Client: The target is a death-on-curing family toxin from a type II toxin-antitoxin system of Enterobacterales. What is the site like?

Consultant: It spans helices and loops, with hydrophobic side chains among polar and charged ones. Every structure and effect on binding discussed here is computed, not measured.

Client: Here is the target: MNWIDADQLIHIHDRLLQYGKGVPGMPDPDRASAICSRILNRHYYEGVNDIFELAATYLVAVARGHIFNDANKRTALMTTIIFLGNNSILLQYEGFDLEELTVGAATGEYPPERVADMLRKLAGRDE

And the starting nanobody: QVQLVESGGGLVQPGRSLRLSCAASGYDVEDYLMAWYRQAPGKQRELVASIFGDFPPNYADSVKGRFTISRDNGKNTVYLQMNSLKPEDTAVYYCNVQFRSYWGQGTQVTVSS

Modelled complex:
């Protein structure tokens, strides 16, 4: 399984902030590392093997994690897309509001298992 | 004002190649997740390929190994190199910007004997 590590997470954020509007702020490497370690721990110690549950963990944790001064939701969504793509999964999101999904994940309206189900459907893998 | 102009489509025989171009104005293509979609008659529009920053591009299973998405930031243009074309690749191809409903006119690709 091809993970997104803390350096990659920070890199994704920095590109999104550089090209978009937002409050400047350097990533906190300790928070980024902690979130990436939490996802690895879910896999290795809690037995979470489902790629969409792990992708949902990225989305929720980064969107809510306050790692960055700005662009946490955009970073969370992009990180999730890149993680799935690195694992040969392309989301088909035409006609679907990914921004609404990300906001719902960030506010807690969508618990991680619901986020995983939504991602699974977008990939055509809801078996 | 965001504008996307697709070009490079045409009628080709199976096994041939085409290169599609998406020229953007109003924003820099390197700042966004840029994508190619296609819509065949009677089917829903499907994502074909996407590219963001320095990360590896992503492809639909149906085109992996045959299509290559790329970006020229100096020309503010995204490309889709389509090799080993098949009749099932026949569709209108659209370029799109990261999660947006900004659709160009598209470019018709027809693969027929």
């Amino acid at each position: 399984m091809n993970w997104i590590d803390a350096d990659q997470l920070i890199h994704i954020h920095d590109r999104l902030l550089q090209y978009g509007k937002g409050v400047p702020g350097m990533p906190d490497p300790d928070r980024a590392s902690a979130i990436c370690s939490r996802i690895l721990n879910r896999h290795y110690y809690e037995g979470v093997n489902d790629i969409f549950e792990l992708a949902a963990t990225y989305l929720v944790a980064v969107a809510r994690g306050h790692i960055f001064n700005d662009a946490n939701k955009r970073t969370a969504l992009m990180t999730t897309i890149i993680f799935l793509g690195n694992n040969s999964i392309l989301l088909q999101y035409e006609g679907f509001d990914l921004e609404e999904l990300t906001v719902g994940a960030a506010t807690g309206e969508y618990p991680p298992e619901r986020v995983a189900d939504m991602l699974r459907k977008l990939a055509g893998r809801d078996e | 004002q965001v504008q996307l102009v697709e070009s490079g489509g045409g009628l080709v025989q199976p096994g041939r190649s085409l290169r599609l171009s998406c020229a953007a104005s109003g924003y820099d293509v390197e700042d966004y997740l840029m994508a190619w979609y296609r819509q065949a008659p009677g089917k829903q529009r499907e994502l074909v390929a996407s590219i963001f920053g320095d990360f590896p591009p992503n492809y639909a299973d149906s085109v992996k190994g045959r299509f290559t998405i790329s970006r020229d930031n100096g020309k503010n243009t995204v490309y889709l190199q389509m090799n080993s074309l098949k009749p099932e690749d026949t569709a209108v191809y659209y370029c799109n910007v990261q999660f947006r409903s900004y659709w160009g006119q598209g470019t018709q690709v027809t693969v027929s004997s």

Numbering runs sequentially along each chain, not by an antibody scheme. What does D31W/F55Q do to the binder?

Consultant: Asp31 in CDR1 rests against target Tyr19, and Phe55 in CDR2 against target His11, Ile12 and Ile82. The variant ranks worse. No reliable pose emerges; polar glutamine may suit the isoleucines poorly, but either edit could be responsible.

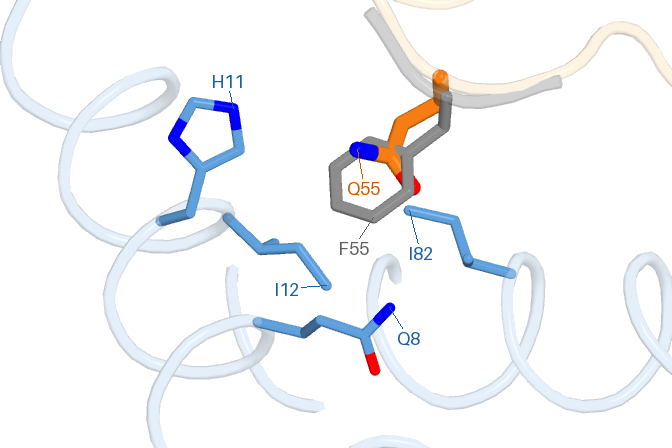
F55Q overlaid on the earlier pose near target His11, Ile12 and Ile82, with the old side chain gray, the new one orange and target residues blue. Each close-up shows one of several predicted models, with close polar atoms joined by dashes; some don't hold up in repeat predictions, and the text doesn't count them.

Client: And F55I alone?

Consultant: This replaces the ring on that same patch with a branched hydrocarbon. It is predicted to weaken binding. The placement is uncertain, but hydrophobicity alone seems insufficient here.

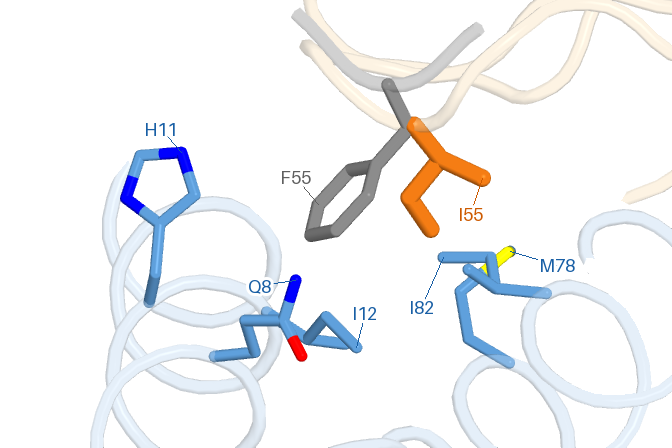
F55I overlaid on the earlier pose near target Ile12, Met78 and Ile82.

Client: What about F55W?

Consultant: The ring touching target His11, Ile12 and Ile82 grows, which is expected to hurt. Without a dependable pose, poor fit of the larger ring is only a guess.

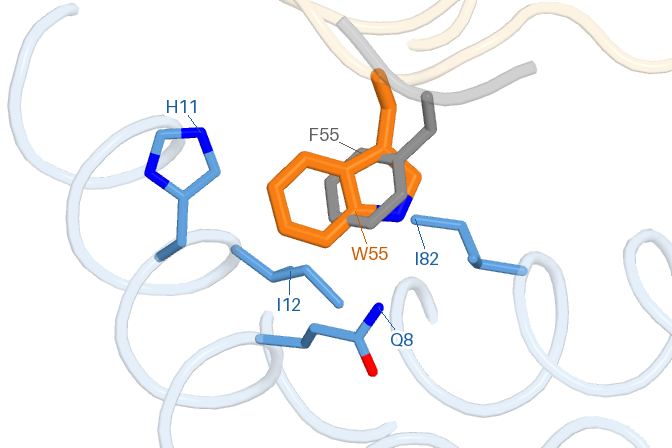
F55W beside target His11, Ile12 and Ile82.

Client: How does D31G fare?

Consultant: It removes the side chain lying on target Tyr19. The calculation favors it, and it becomes the template, the design that further edits build on. Gly31 hardly reaches that tyrosine, but binder Asp28 now touches it, binder Tyr32 hydrogen-bonds to its backbone, and binder Glu30 forms a salt bridge with target Arg15. Glycine's flexibility may let its neighbors settle.

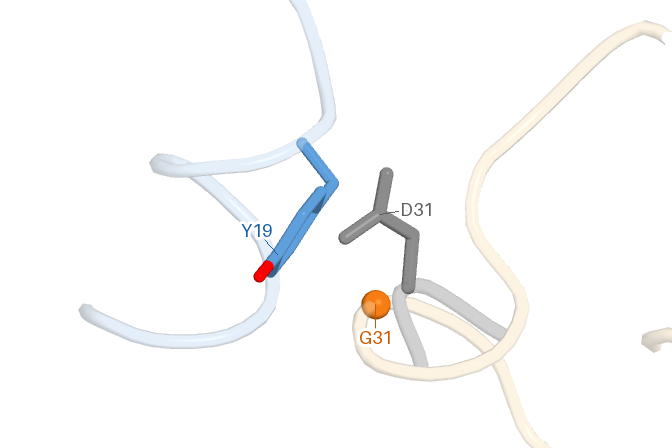
D31G beside target Tyr19.

Client: And E30M/F55Y?

Consultant: Glu30 holds that salt bridge, while Phe55 meets target Gln8, His11, Ile12 and Ile82. This pair ranks worse than the template. It has no trustworthy pose; losing the charge or burying a hydroxyl could each be costly.

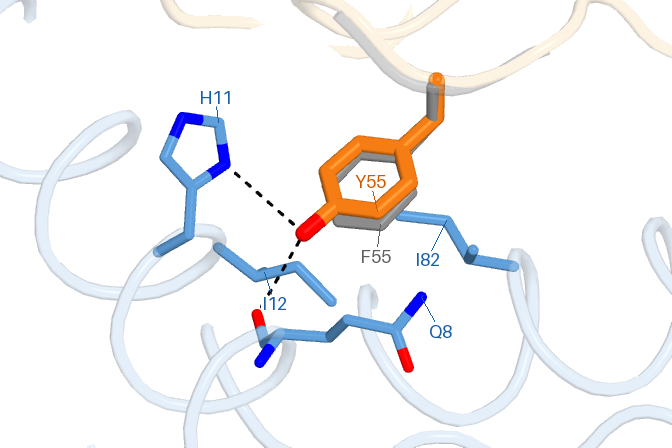
F55Y beside target Gln8, His11, Ile12 and Ile82.

Client: What does N58A do?

Consultant: Asn58 in CDR2 sits against target Gly85. The edit is predicted to strengthen binding and joins the template. Ala58 contacts target Leu90, and binder Phe55 trades target His11 for Ile4, although binder Asp54 loses a salt bridge to target Arg15. A small nonpolar group plausibly fits beside the leucine better than an amide.

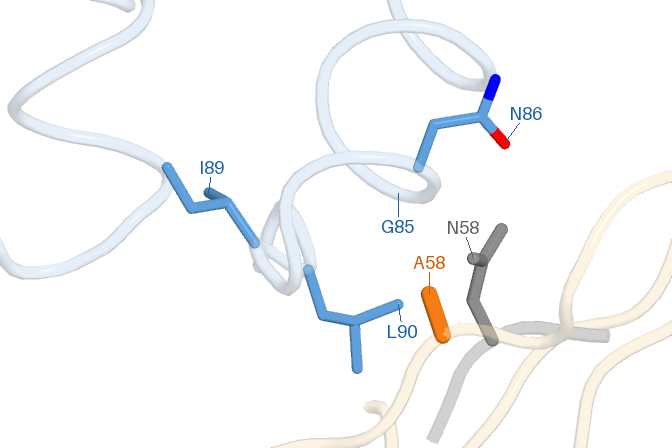
N58A beside target Gly85 and Leu90.

Client: What about Y32D/D54E?

Consultant: Tyr32 lies on target Tyr19 and bonds to its backbone; Asp54 in CDR2 now only grazes target Arg15. The ranking is about the same, so the template stays. Glu54 gains a hydrogen bond to target His11 and a salt bridge to Arg15, while Asp32 gives up the tyrosine contacts. Gain and loss may cancel.

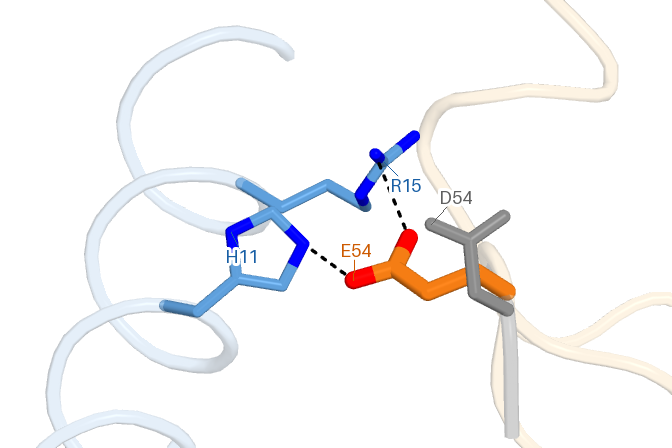
D54E beside target His11 and Arg15.

Client: And D28R/D54I?

Consultant: Asp28 in CDR1 touches target Tyr19, and Asp54 is at the fringe of target Arg15. The calculation strongly disfavors this variant. Arg28 keeps the tyrosine contact and Ile54 reaches target His11, but binder Glu30 loses its salt bridge. Removing two acids and adding a base near a target arginine may be electrostatically costly, though neither edit is isolated.

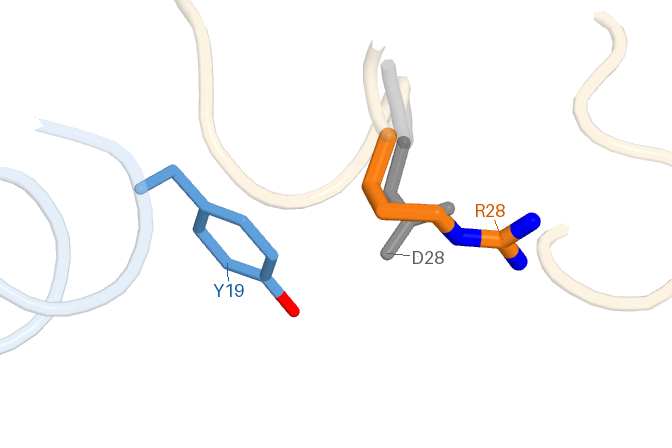
D28R beside target Tyr19.

Client: How about L33F?

Consultant: Leu33 in CDR1 leans on target Met78 and Ile81. Predicted binding is essentially unchanged, and the edit is not kept. Phe33 touches the same pair, so the ring seems to add little in this setting.

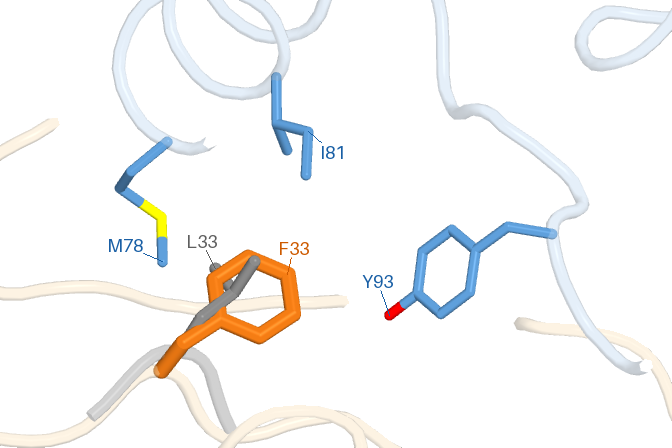
L33F beside target Met78 and Ile81.

Client: And G31S?

Consultant: Gly31 scarcely meets target Tyr19. The variant ranks level with the template, which stays. Ser31 does reach the tyrosine, but so small a contact apparently brings no net benefit.

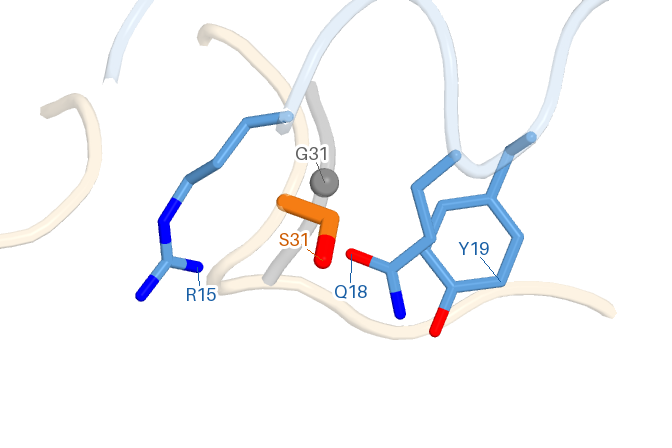
G31S beside target Arg15, Gln18 and Tyr19.

Client: What happens with F55W/A58N?

Consultant: Phe55 nestles among target Ile4, Gln8, Ile12 and Ile82, and Ala58 touches target Leu90. The pair is predicted to weaken binding greatly. There is no reliable pose to interpret, though earlier comparisons go against both substitutes.

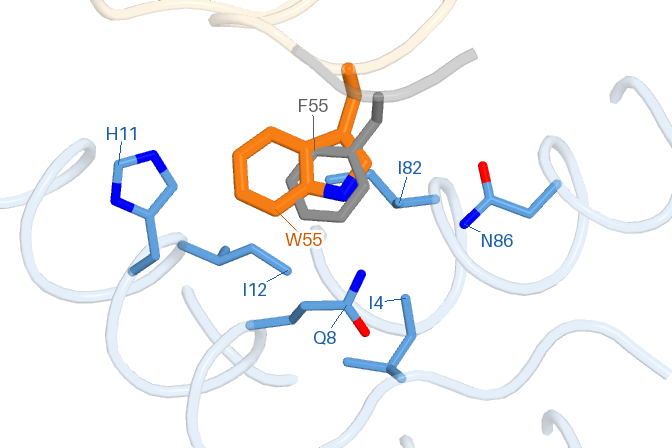
F55W, from F55W/A58N, beside target Ile4, Gln8, Ile12 and Ile82.

Client: And F55W with Ala58 left in place?

Consultant: Only the ring in that cluster changes. This ranks worse, though less severely than the pair. Trp55 keeps target Gln8, Ile12 and Ile82 but exchanges Ile4 for His11, suggesting that the bulkier ring cannot sit as phenylalanine does.

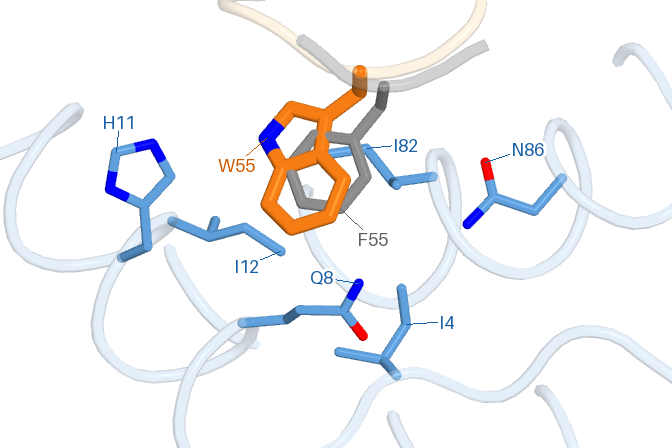
F55W beside target Ile4, His11, Ile12 and Ile82.

Client: What about S50D?

Consultant: Ser50 in CDR2 just brushes target Leu90. Aspartate is expected to hurt badly. The binder cannot be placed with confidence, but a charge shielded from water beside a hydrophobic surface is a plausible cause.

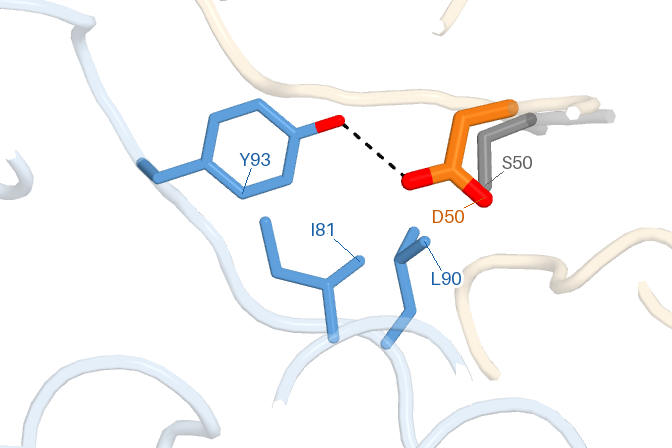
S50D beside target Ile81, Leu90 and Tyr93.

Client: How does Y32L/L33F fare?

Consultant: Tyr32 contacts target Tyr19 and bonds to its backbone, while Leu33 meets target Met78 and Ile81. This variant ranks far better and becomes the template. Leu32 and Phe33 keep those partners, minus the hydrogen bond. Binder Tyr27 now engages target Gln18 and Tyr19, and binder Gln44 bonds to the backbone of target Glu94, although binder Glu30 loses its salt bridge. Since L33F alone is neutral, Y32L appears to matter, by itself or together with the ring, perhaps by letting CDR1 repack.

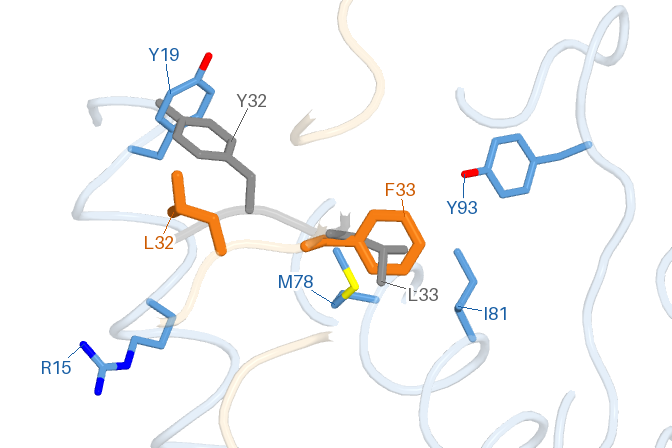
Y32L/L33F beside target Tyr19, Met78 and Ile81.

Client: And P57Y?

Consultant: Pro57 in CDR2 makes only glancing contact with target Gly85. The edit is heavily disfavored by the calculation. Tyr57 hydrogen-bonds to target Gln8 and His11 and touches Ile12 and Ile82, but in a different binding pose. It takes the patch that binder Phe55 uses in the template, so its new contacts probably come at the expense of a better arrangement.

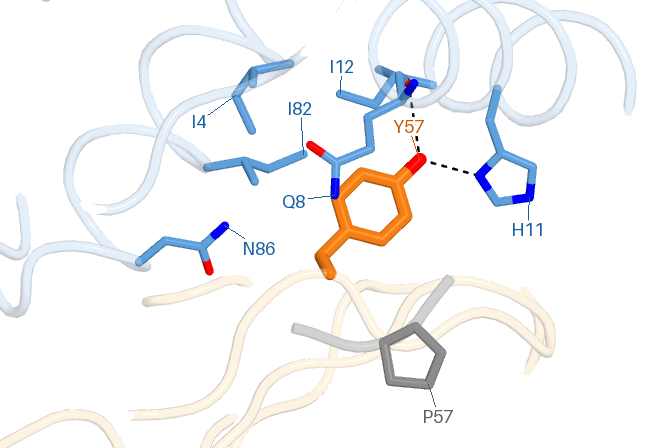
P57Y near target Gln8, His11, Ile12 and Ile82, with the old binder overlaid on the new pose.

Client: What does G31D/M34I do?

Consultant: In CDR1, Gly31 now skims target Arg15, and Met34 has no stable target contact. The pair is expected to help, and both edits enter the template. Asp31 lies against Arg15, Ile34 still lacks a steady partner, and binder Phe33 extends onto target Ile12, Arg15 and Leu16. Aspartate, disfavored at the start, may suit the altered loop because it now faces an arginine, or Ile34 may adjust the loop from within. The credit cannot be divided.

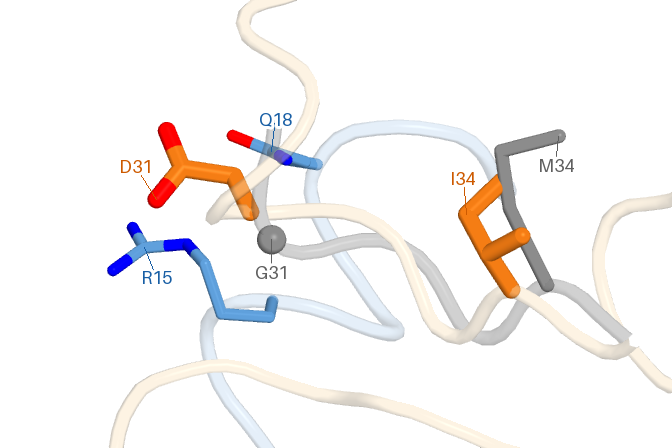
G31D/M34I with target Arg15 and Gln18.

Client: What about F33K?

Consultant: Phe33 spans target Ile12, Arg15, Leu16, Tyr19, Met78 and Ile82. Lysine is predicted to weaken binding sharply. Of those partners it retains only Met78, and a flexible, charged chain is probably a poor cover for this largely hydrophobic surface.

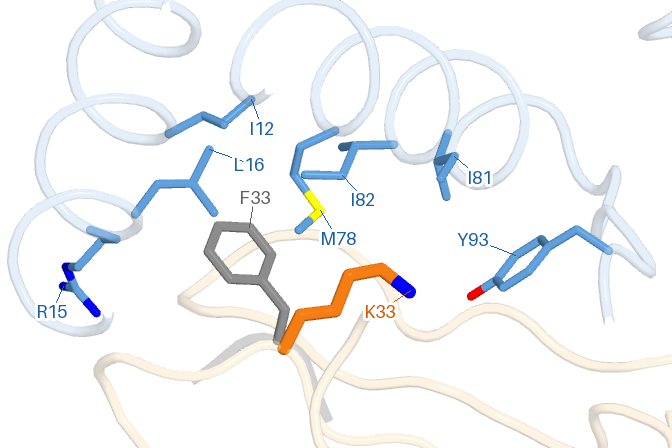
F33K beside target Ile12, Arg15, Leu16 and Met78.

Client: And P56I?

Consultant: Pro56 in CDR2 rests on target Asn86. The calculation is indifferent, so proline stays. Ile56 keeps the contact and adds a hydrogen bond from its backbone, which proline cannot donate. The contacts do not explain why that gains nothing.

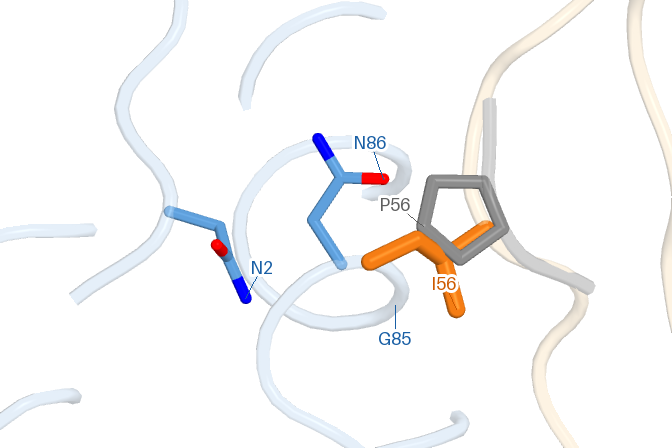
P56I beside target Gly85 and Asn86.

Client: How does A58N do on this template?

Consultant: Ala58 touches target Gly85 and Leu90. The variant ranks worse. Asn58 keeps both and bonds to the backbone of target Ile89, but binder Phe33 loses target Ile12, Arg15 and Leu16. The larger residue may shift the binder enough to spoil packing elsewhere.

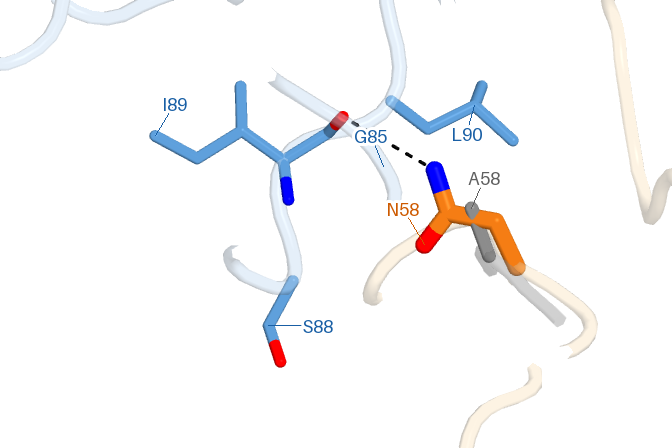
A58N beside target Gly85, Ile89 and Leu90.

Client: Which design is best overall?

Consultant: The one carrying Y32L/L33F/M34I/N58A, with position 31 back at aspartate. It ranks far better than the start, and its interface is predicted with confidence.

Its sequence is: QVQLVESGGGLVQPGRSLRLSCAASGYDVEDLFIAWYRQAPGKQRELVASIFGDFPPAYADSVKGRFTISRDNGKNTVYLQMNSLKPEDTAVYYCNVQFRSYWGQGTQVTVSS

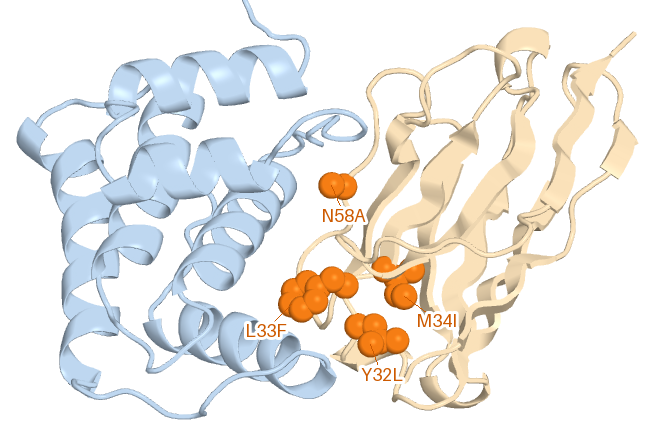
The final complex, with the target pale blue, the binder pale orange and side chains that differ from the start as orange spheres.

Client: So what does this target want from a binder?

Consultant: The predictions favor phenylalanines on its hydrophobic helices: binder Phe33 across target Ile12, Leu16, Met78 and Ile82, and binder Phe55 by target Ile4, Ile12 and Ile82. They also favor leucine at binder position 32, alongside Phe33 and against target Tyr19, and a small alanine at 58. Binder Asp31 and Ile34 are favored as a pair.

The modelled interface also includes binder Phe99 on target Met78, Ile81 and Tyr93, framework Leu47 on target Leu90, and salt bridges from binder Arg45 and Asp61 to target Glu94 and Arg125, respectively. No variant tests those positions.

The predictions argue against lysine at binder position 33, aspartate at 50, tyrosine at 57, asparagine at 58, replacing Phe55, and making the binder more positive near target Arg15. Overall, they favor well-fitted nonpolar packing over extra hydrogen bonds or salt bridges.